The binder covered a largely hydrophobic face of β-strands on an archaeal Cas2, a CRISPR-associated endoribonuclease. Valine, isoleucine and tyrosine side chains made up much of this surface, accompanied by charged residues and neighbouring loops.

Target sequence: MYVIIVYDVSVDKVSKLCQFLRQYLFWVQNSVFEGDLTESELKTVEIGIKRIIDEKKDCVIIYKILRGDILKKQHIGIRKSEPSSII

Starting sequence of the 91-residue minibinder: GLKELFKYFSSYPEYREMREEIRKDFGGKGDREEYFIVLAKFIEGFAKAVIKAANAKDEEEAERVFKEFLEDFRKELEEFKKEWEERKKNQ

Predicted starting complex, target first:
């Protein structure tokens, strides 16, 4: 599956997170990694992210693209407020 | 496949320009949270656009789909900027 990871993590964690993610994914730009992962590799990446970040302060979003037509979104850590306040 | 389309569209000058605009407008002092929110929305929209382009009937339609995404997101970015400025005024 194709995976895109966007993150907002504290300065003291960003280097370790990037070193870890580079083992599985390609750095695209600041705060973004992407690439192909197997289900097993995705599980390993999820576990590693949770081990590295502080889930009470940090946020990671994982976009998963299945068969080229299904986009799934997963959050790890806190959820950030969105600017849309109109219901 | 999708990997090649992601690489192809990631190299678009208009895509790179919009990424840089987002960084400049929202990646400033004390705006880290706003940058993340806008960046995540842009990446989500980009992924949806590439998926739609991958299901296009031909390469010409795929190009059209992606360019429409860029135009649509620019409008959303302008709306987001207005909404954000309004929130700052009320603080």
């Amino acid at each position: 599956m194709y995976v895109i990871i966007v993150y907002d993590v504290s300065v003291d964690k960003v280097s370790k997170l990037c070193q870890f993610l580079r083992q599985y994914l390609f750095w695209v730009q600041n705060s973004v990694f992407e690439g192909d992962l197997t289900e097993s590799e995705l599980k390993t990446v999820e576990i590693g992210i949770k081990r590295i970040i502080d889930e009470k302060k940090d946020c990671v979003i994982i976009y998963k693209i299945l068969r080229g037509d299904i986009l799934k979104k997963q959050h790890i850590g806190i959820r950030k407020s969105e600017p849309s306040s109109i219901i | 496949g999708l990997k090649e389309l992601f690489k192809y569209f990631s190299s678009y000058p208009e895509y790179r320009e919009m990424r840089e605009e987002i960084r400049k407008d929202f990646g400033g002092k004390g705006d880290r949270e706003e940058y993340f929110i806008v960046l995540a929305k842009f990446i989500e929209g980009f992924a949806k656009a590439v998926i739609k382009a991958a299901n296009a009937k031909d390469e010409e339609e795929a190009e059209r789909v992606f360019k429409e995404f860029l135009e649509d997101f620019r409008k959303e970015l302008e709306e987001f900027k207005k909404e954000w400025e309004e929130r700052k005024k009320n603080q």

All structures were predicted, and effects on binding were inferred from those models rather than measured.

The binder's third helix supplied most of the starting interface, running from target Asp8 and Lys80, past Val6 and Tyr63, to Asp69 and Leu71. Its first helix lay against target Tyr2, Ile4 and Ile65, and its second reached target Gln29. Each mutant was made from and compared with the working design, meaning the best design up to that point.

## Mutant 1

Lys3Arg changed a first-helix residue resting on target Tyr2, and Ala47Asn a third-helix residue touching target Leu71. The modelled interaction became much weaker, and both were discarded. Arg3 traded its contact for a salt bridge with target Asp36, while Asn47 stayed against target Leu71. A polar amide may suit that hydrophobic neighbour poorly, but neither change was tested alone.

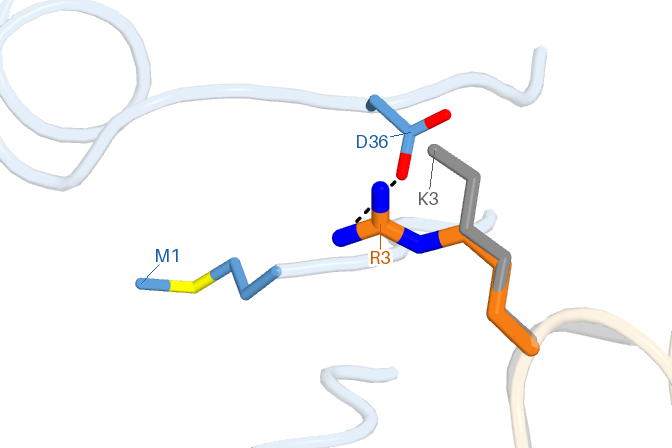
Lys3Arg near target Met1 and Asp36, with the old binder overlaid on the new pose, the old side chain gray, the new one orange and target residues blue. The close-ups each come from a single predicted structure, whose polar contacts are dashed; a bond that most other predictions lack is treated as absent in the text.

## Mutant 2

Arg19Met, Glu33Tyr, Ile51Val and Glu83Ala came together. Arg19 had hydrogen-bonded to target Gln29, Glu33 had touched target Lys80, and Ile51 target Ile65 and Asp69; Glu83 had no regular partner. The modelled interaction was about as strong as before, so none was kept. Met19 lost the hydrogen bond, Tyr33 gained one to the backbone of target Ser81, and Val51 preserved the isoleucine's contacts. Gains and losses may have cancelled.

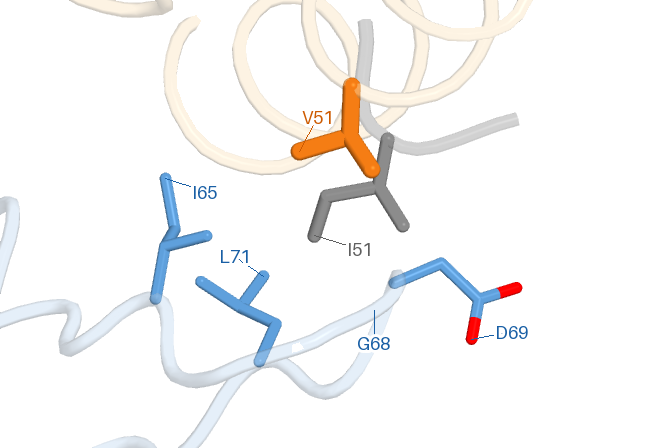
Ile51Val beside target Ile65, Asp69 and Leu71.

## Mutant 3

Phe6Ile replaced a first-helix ring lying on target Tyr2, Ile4 and Ile65, while Leu70Ile, Phe80Tyr and Glu83Ala altered fourth-helix residues without lasting target contacts. Modelled strength hardly moved, and the working design stood. Ile6 reached only target Tyr2, but Tyr80 met target Pro83 and Ile86, perhaps compensating.

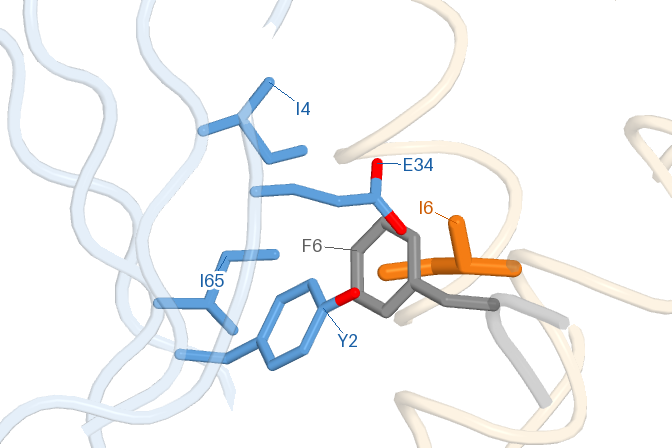
Phe6Ile among target Tyr2, Ile4, Glu34 and Ile65.

## Mutant 4

Phe6Met and Leu39Gln were combined with Phe80His and Glu83Pro in the fourth helix. Leu39, in the third, had rested on target Val6 and Val32. The modelled interaction held level, and the changes were not adopted. Met6 retained the phenylalanine's partners, and His80 touched target Ile86. Gln39 left target Val6 but hydrogen-bonded to the backbone of target Asn30, suggesting that this loop can accommodate a polar neighbour.

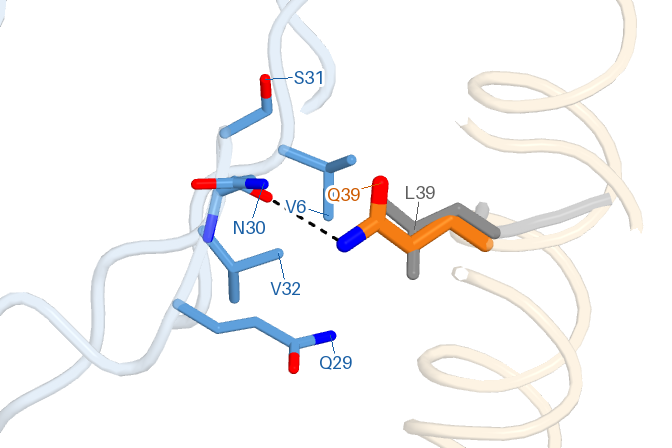
Leu39Gln near target Val6, Asn30 and Val32.

## Mutant 5

Phe36Trp enlarged a third-helix ring nestled among target Val6, Tyr7, Asp8, Cys59, Ile61 and Lys80. This weakened the modelled interaction and was rejected. Trp36 lost target Val6, and binder Arg32 stopped packing against target Asp8. The bulkier indole probably could not sit as the phenyl ring had.

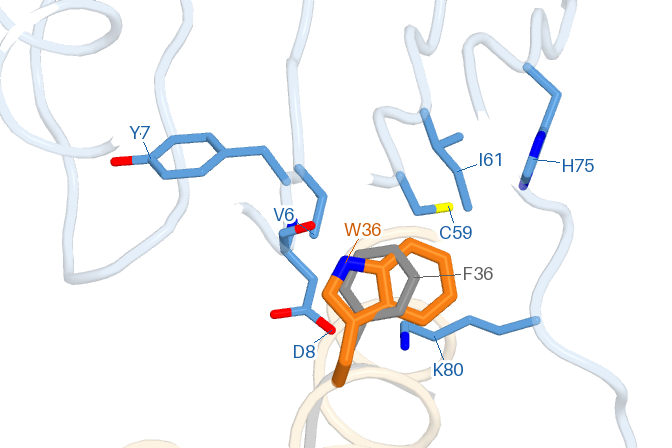
Phe36Trp among target Val6, Asp8, Cys59 and Ile61.

## Mutant 6

Lys41His altered a third-helix residue that only grazed target Pro83. There was no appreciable difference in the modelled interaction, and lysine stayed. His41 made no consistent target contact, so little seems to have been lost or gained.

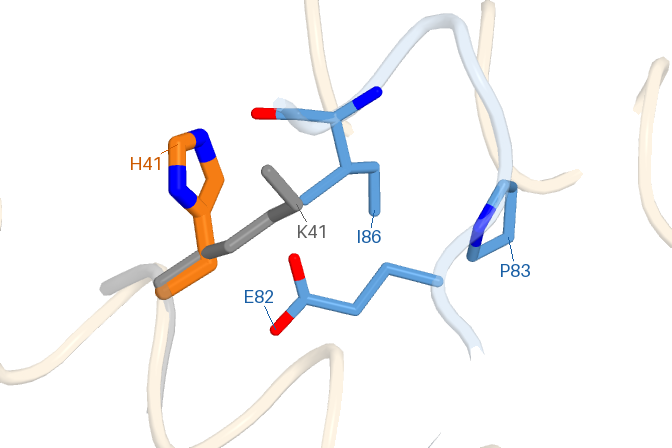
Lys41His near target Glu82, Pro83 and Ile86.

## Mutant 7

Ala40Tyr and Ile51Lys in the third helix accompanied Phe80Tyr and Glu83Phe in the fourth. The backbone of Ala40 had hydrogen-bonded to target Tyr63, and Ile51 had touched target Ile65 and Asp69. The modelled interaction came out weaker, and the set was dropped. Tyr40 kept the bond and added target Val6 and Ile61, while both fourth-helix rings met target Pro83. Lys51 bonded to the backbone of target Asp69 but lost target Ile65. That lost hydrophobic contact, or crowding around Tyr40, may have outweighed the additions.

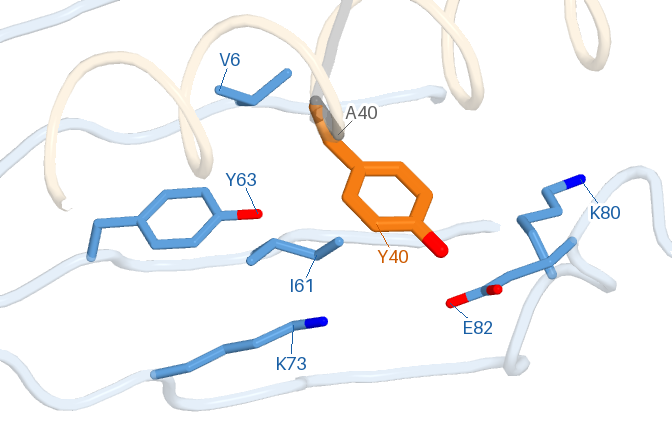
Ala40Tyr beside target Val6, Ile61 and Tyr63.

## Mutant 8

Phe6Ile returned with Glu33Arg, Ala47Leu and Ile51Leu. Glu33 had leaned on target Lys80, and Ala47 on target Leu71 alone. The modelled interaction was essentially unchanged, so nothing carried forward. Leu47 spread across target Ile4, Tyr63, Ile65 and Leu71. However, Ile6 lost target Ile4, Arg33 lost target Lys80, and Leu51 exchanged target Ile65 for Leu71, possibly offsetting the fuller packing.

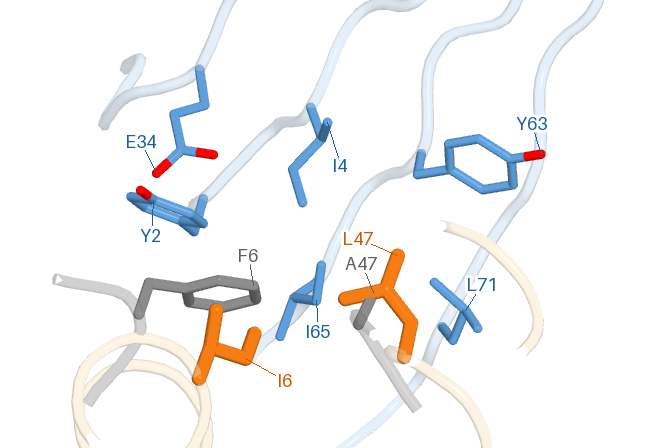
Ala47Leu and Phe6Ile against target Tyr2, Ile4, Tyr63, Ile65 and Leu71.

## Mutant 9

Phe36Arg put a charged side chain in place of the ring contacting target Val6, Cys59 and Ile61. The modelled interaction weakened sharply, and phenylalanine was retained. No reliable binding arrangement emerged, so new contacts could not be assigned. The cost of burying a charge among hydrophobic residues is a plausible cause.

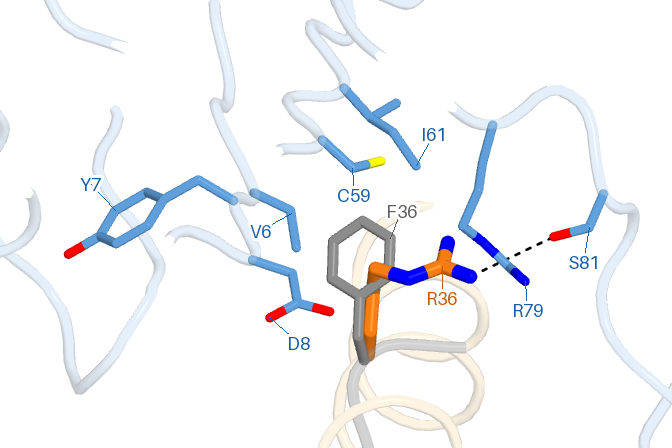
Phe36Arg with target Val6, Asp8, Cys59 and Ile61.

## Mutant 10

Phe36Ile swapped the same ring for a smaller, branched hydrophobic group. The result was a weaker modelled interaction, and the change was set aside. Ile36 still touched target Val6, Tyr7, Asp8 and Lys80 but missed target Cys59 and Ile61. Hydrophobicity alone apparently could not replace the ring's shape and reach.

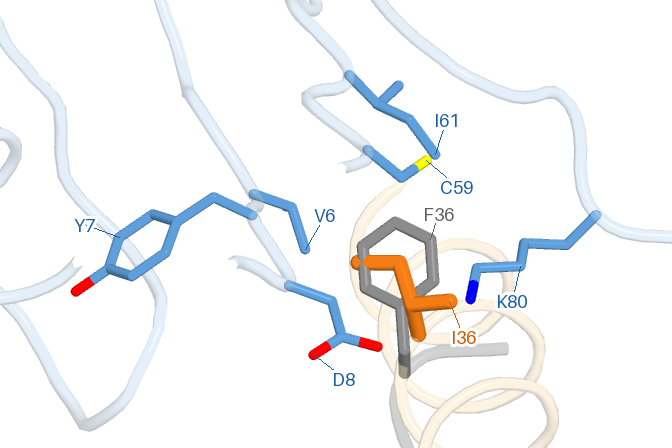
Phe36Ile among target Val6, Cys59, Ile61 and Lys80.

## Mutant 11

Ala40Ser added a hydroxyl to the residue whose backbone bonded to target Tyr63. The modelled interaction grew stronger, and Ser40 entered the working design. Its own contact was unchanged, but in the second helix Arg16 gained a backbone-mediated hydrogen bond with target Gln29, as did Arg19 with target Gln29 and Asn30. The binder may have settled differently; the serine's contacts do not explain the gain.

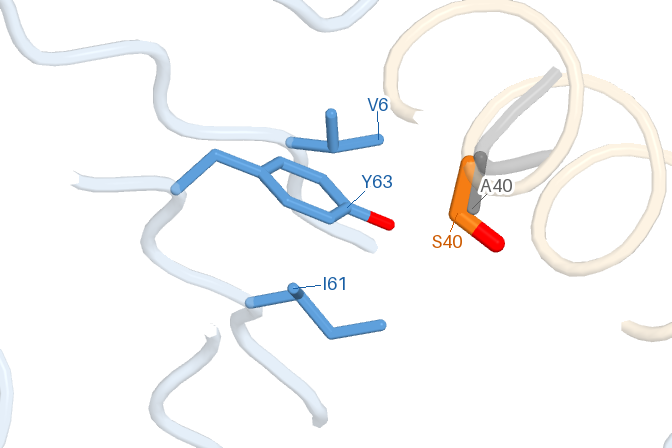
Ala40Ser beside target Val6, Ile61 and Tyr63.

## Mutant 12

Ser10Tyr, Arg23Ala, Arg32Ala and Phe36Tyr were made together. Ser10 had hydrogen-bonded to target Glu34, Arg23 had brushed target Asn30, and Arg32 had formed a salt bridge with target Asp8, which Phe36 also touched. A far weaker modelled interaction ruled the set out. The binder could not be placed with confidence. Removing the salt bridge or burying a hydroxyl at position 36 could be responsible, though the effects were not separated.

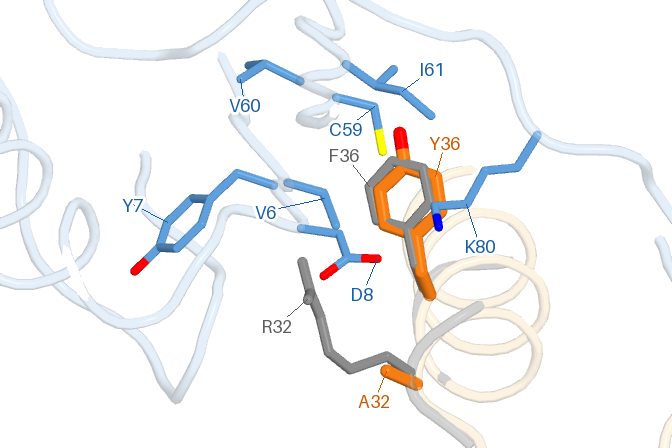
Phe36Tyr and Arg32Ala with target Val6, Asp8, Cys59 and Ile61.

## Mutant 13

This mutant carried Glu20Gly, Glu33Asp, Ile43Leu and Glu44Gln. Glu20 had skimmed target Gln29, and Glu33 had touched target Lys80. Ile43 had covered target Ile4, Val6, Val32 and Tyr63, while Glu44 paired with target Lys73. The modelled interaction got much weaker, and the working design stayed as it was. Leu43 lost target Ile4 and Tyr63, and neutral Gln44 lost the salt bridge. Asp33 gained one with target Lys80 but sat near the like charge of target Asp8. Poorer packing and less favorable charges may both have contributed.

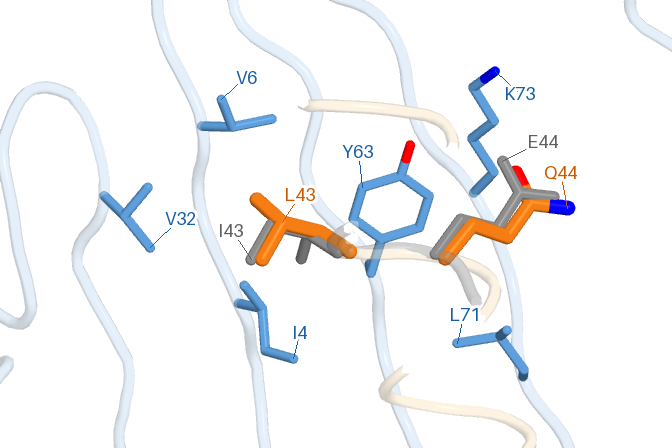
Ile43Leu and Glu44Gln near target Ile4, Val6, Tyr63 and Lys73.

## Mutant 14

Glu33Asn, Phe36Asn, Ala47Ile and Ile51Arg spanned the third helix, replacing residues whose contacts ran from target Lys80 through Ile61 to Ile65 and Leu71. Modelled strength fell steeply, and all were abandoned. The binder's placement was too uncertain to interpret. Losing Phe36 is a likely contributor, given the single changes there, but the others may also have mattered.

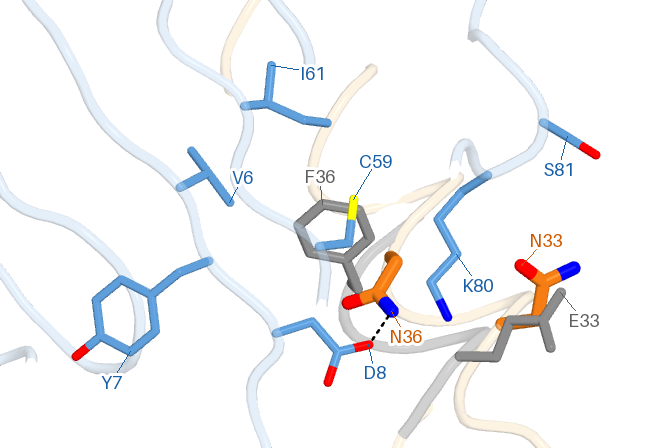
Phe36Asn and Glu33Asn with target Asp8, Ile61, Lys80 and Ser81.

## Mutant 15

Lys7Tyr and Ser10Asn were joined by Ile37Leu and Ala47Leu. Lys7 had no regular partner, Ser10 had bonded to target Glu34, Ile37 had lain along the target loop from Lys80 to Pro83, and Ala47 had touched target Leu71. The modelled interaction weakened, so none was retained. Tyr7 bonded to target Glu34 while Asn10 did not, Leu37 kept the loop contacts, and Leu47 added target Ile4 and Tyr63. Binder Phe6 lost target Ile65, but the contacts offer no clear explanation.

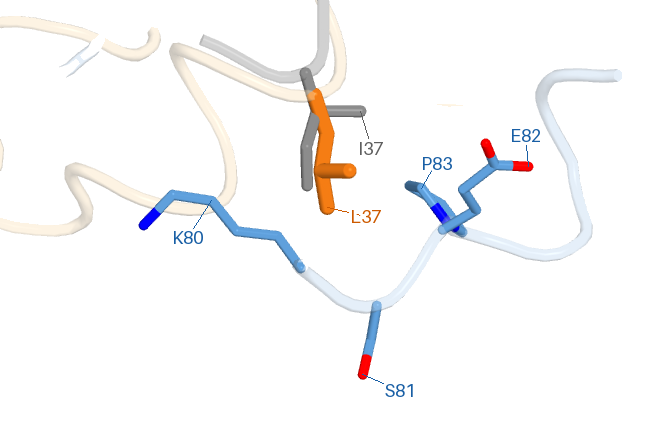
Ile37Leu along target Lys80, Ser81, Glu82 and Pro83.

## Mutant 16

Phe6Ile and Ala47Leu were now paired with Ser10Arg and Gly27Leu. Phe6 and Ala47 had touched the target's hydrophobic strands, Ser10 had bonded to target Glu34, and second-helix Gly27 had no persistent contact. Together they strengthened the modelled interaction, and all joined the working design. Arg10 formed a salt bridge with target Glu34, Leu27 and Tyr35 met target Asn30, and Leu47 covered target Ile4, Tyr63 and Leu71. Ile6 kept only target Tyr2. Charge pairing and fuller packing probably helped, although no change can be credited alone.

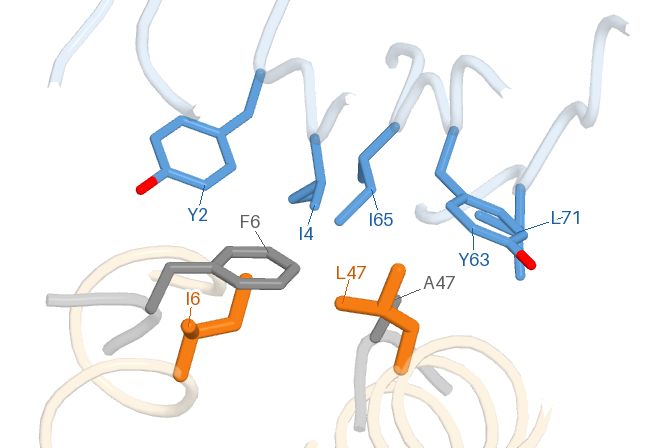
Ala47Leu and Phe6Ile against target Tyr2, Ile4, Tyr63 and Leu71.

## Mutant 17

Leu2Pro altered the start of the first helix, which touched target Ile65 and Asp69, and Arg19Gln a residue resting against target Gln29. The modelled interaction became stronger, and both were carried forward. Pro2 kept the leucine's partners, while Gln19 hydrogen-bonded to target Gln29. Amides pair readily, and proline is often comfortable in a helix's first turn, so either could have helped.

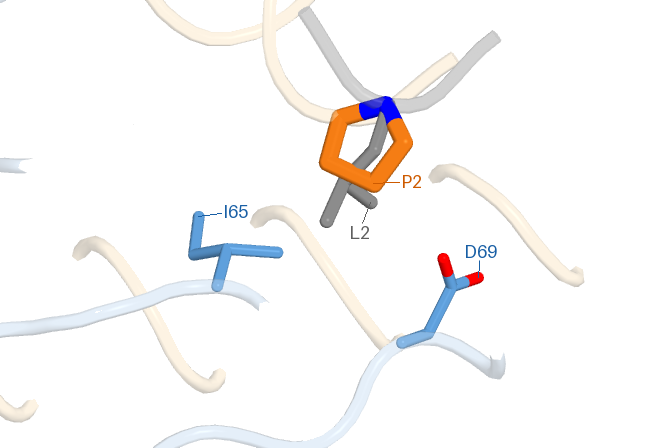
Leu2Pro beside target Ile65 and Asp69.

## Mutant 18

Leu39Asn made a residue touching target Val6 polar. The modelled interaction remained much the same, and leucine was kept. Asn39 only brushed target Val6 and the stretch from Gln29 to Val32, while binder Tyr15 and Tyr35 gained hydrogen bonds to that stretch. As with glutamine, the nearby polar loop may have made the change tolerable.

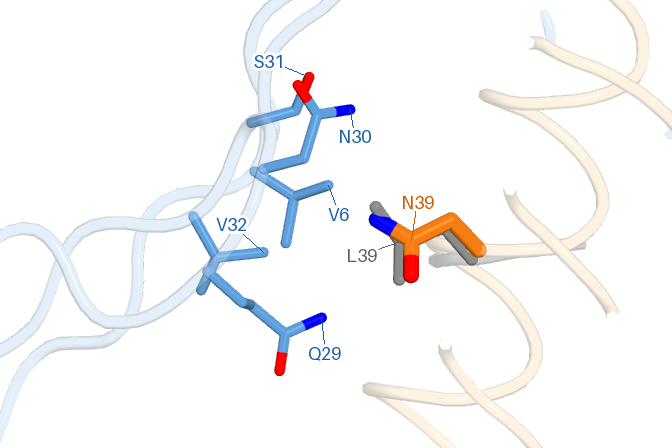
Leu39Asn near target Val6, Gln29, Asn30 and Val32.

## Mutant 19

Asp58Ser removed a charge from a binder loop position with no sustained target contact. It left the modelled interaction about level and was not adopted. Ser58 also found no partner, which probably explains the indifference despite some shifted contacts elsewhere.

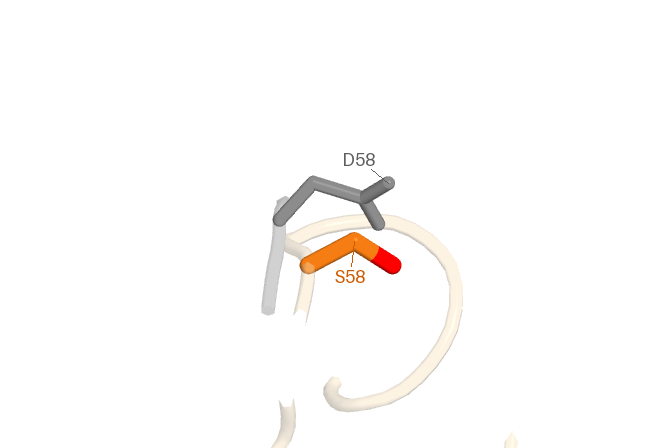
Asp58Ser, with no target residue close enough to be drawn.

## What the predictions favor

The best design overall was mutant 17, carrying Leu2Pro, Phe6Ile, Ser10Arg, Arg19Gln, Gly27Leu, Ala40Ser and Ala47Leu. Its modelled interaction was much stronger than the starting design's, and its interface was predicted with confidence.

Final sequence: GPKELIKYFRSYPEYREMQEEIRKDFLGKGDREEYFIVLSKFIEGFLKAVIKAANAKDEEEAERVFKEFLEDFRKELEEFKKEWEERKKNQ

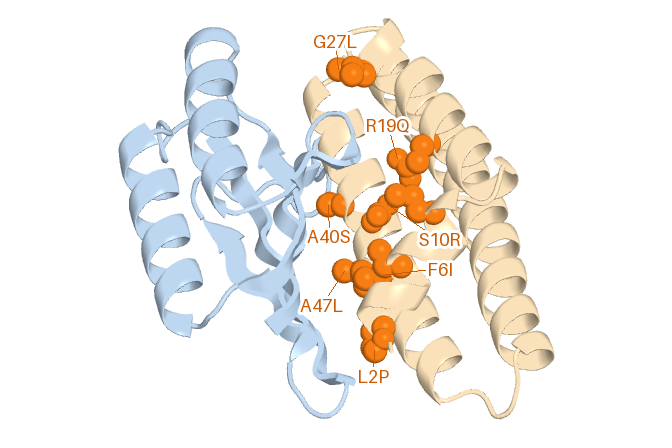
The final complex, with the target pale blue, the binder pale orange and side chains differing from the start as orange spheres.

The predictions favored a helix laying hydrophobic side chains across the target's strands, anchored by binder Phe36 against target Val6, Cys59 and Ile61. Along that helix they favored serine at position 40, the only improvement isolated by a single change. Ile43, Leu47 and a hydrophobic residue at 51 continued the packing, although their evidence came from combined changes, and Leu47 also appeared in mutants that did not improve.

Around this core, the favored design matched the target's polar groups: Arg10 with target Glu34, Glu44 with target Lys73, and Gln19 with target Gln29. Binder position 6 accepted several hydrophobic side chains, 39 tolerated amides, and 41 and 58 were indifferent to the changes tried.

The predictions argued most clearly against replacing Phe36 with a larger ring, a smaller branched group or, above all, arginine. More tentatively, they disfavored a bulky residue at binder position 40, polar or charged residues at 47 and 51, and sets of changes that disturbed Ile43 or removed salt bridges to target Asp8 or Lys73.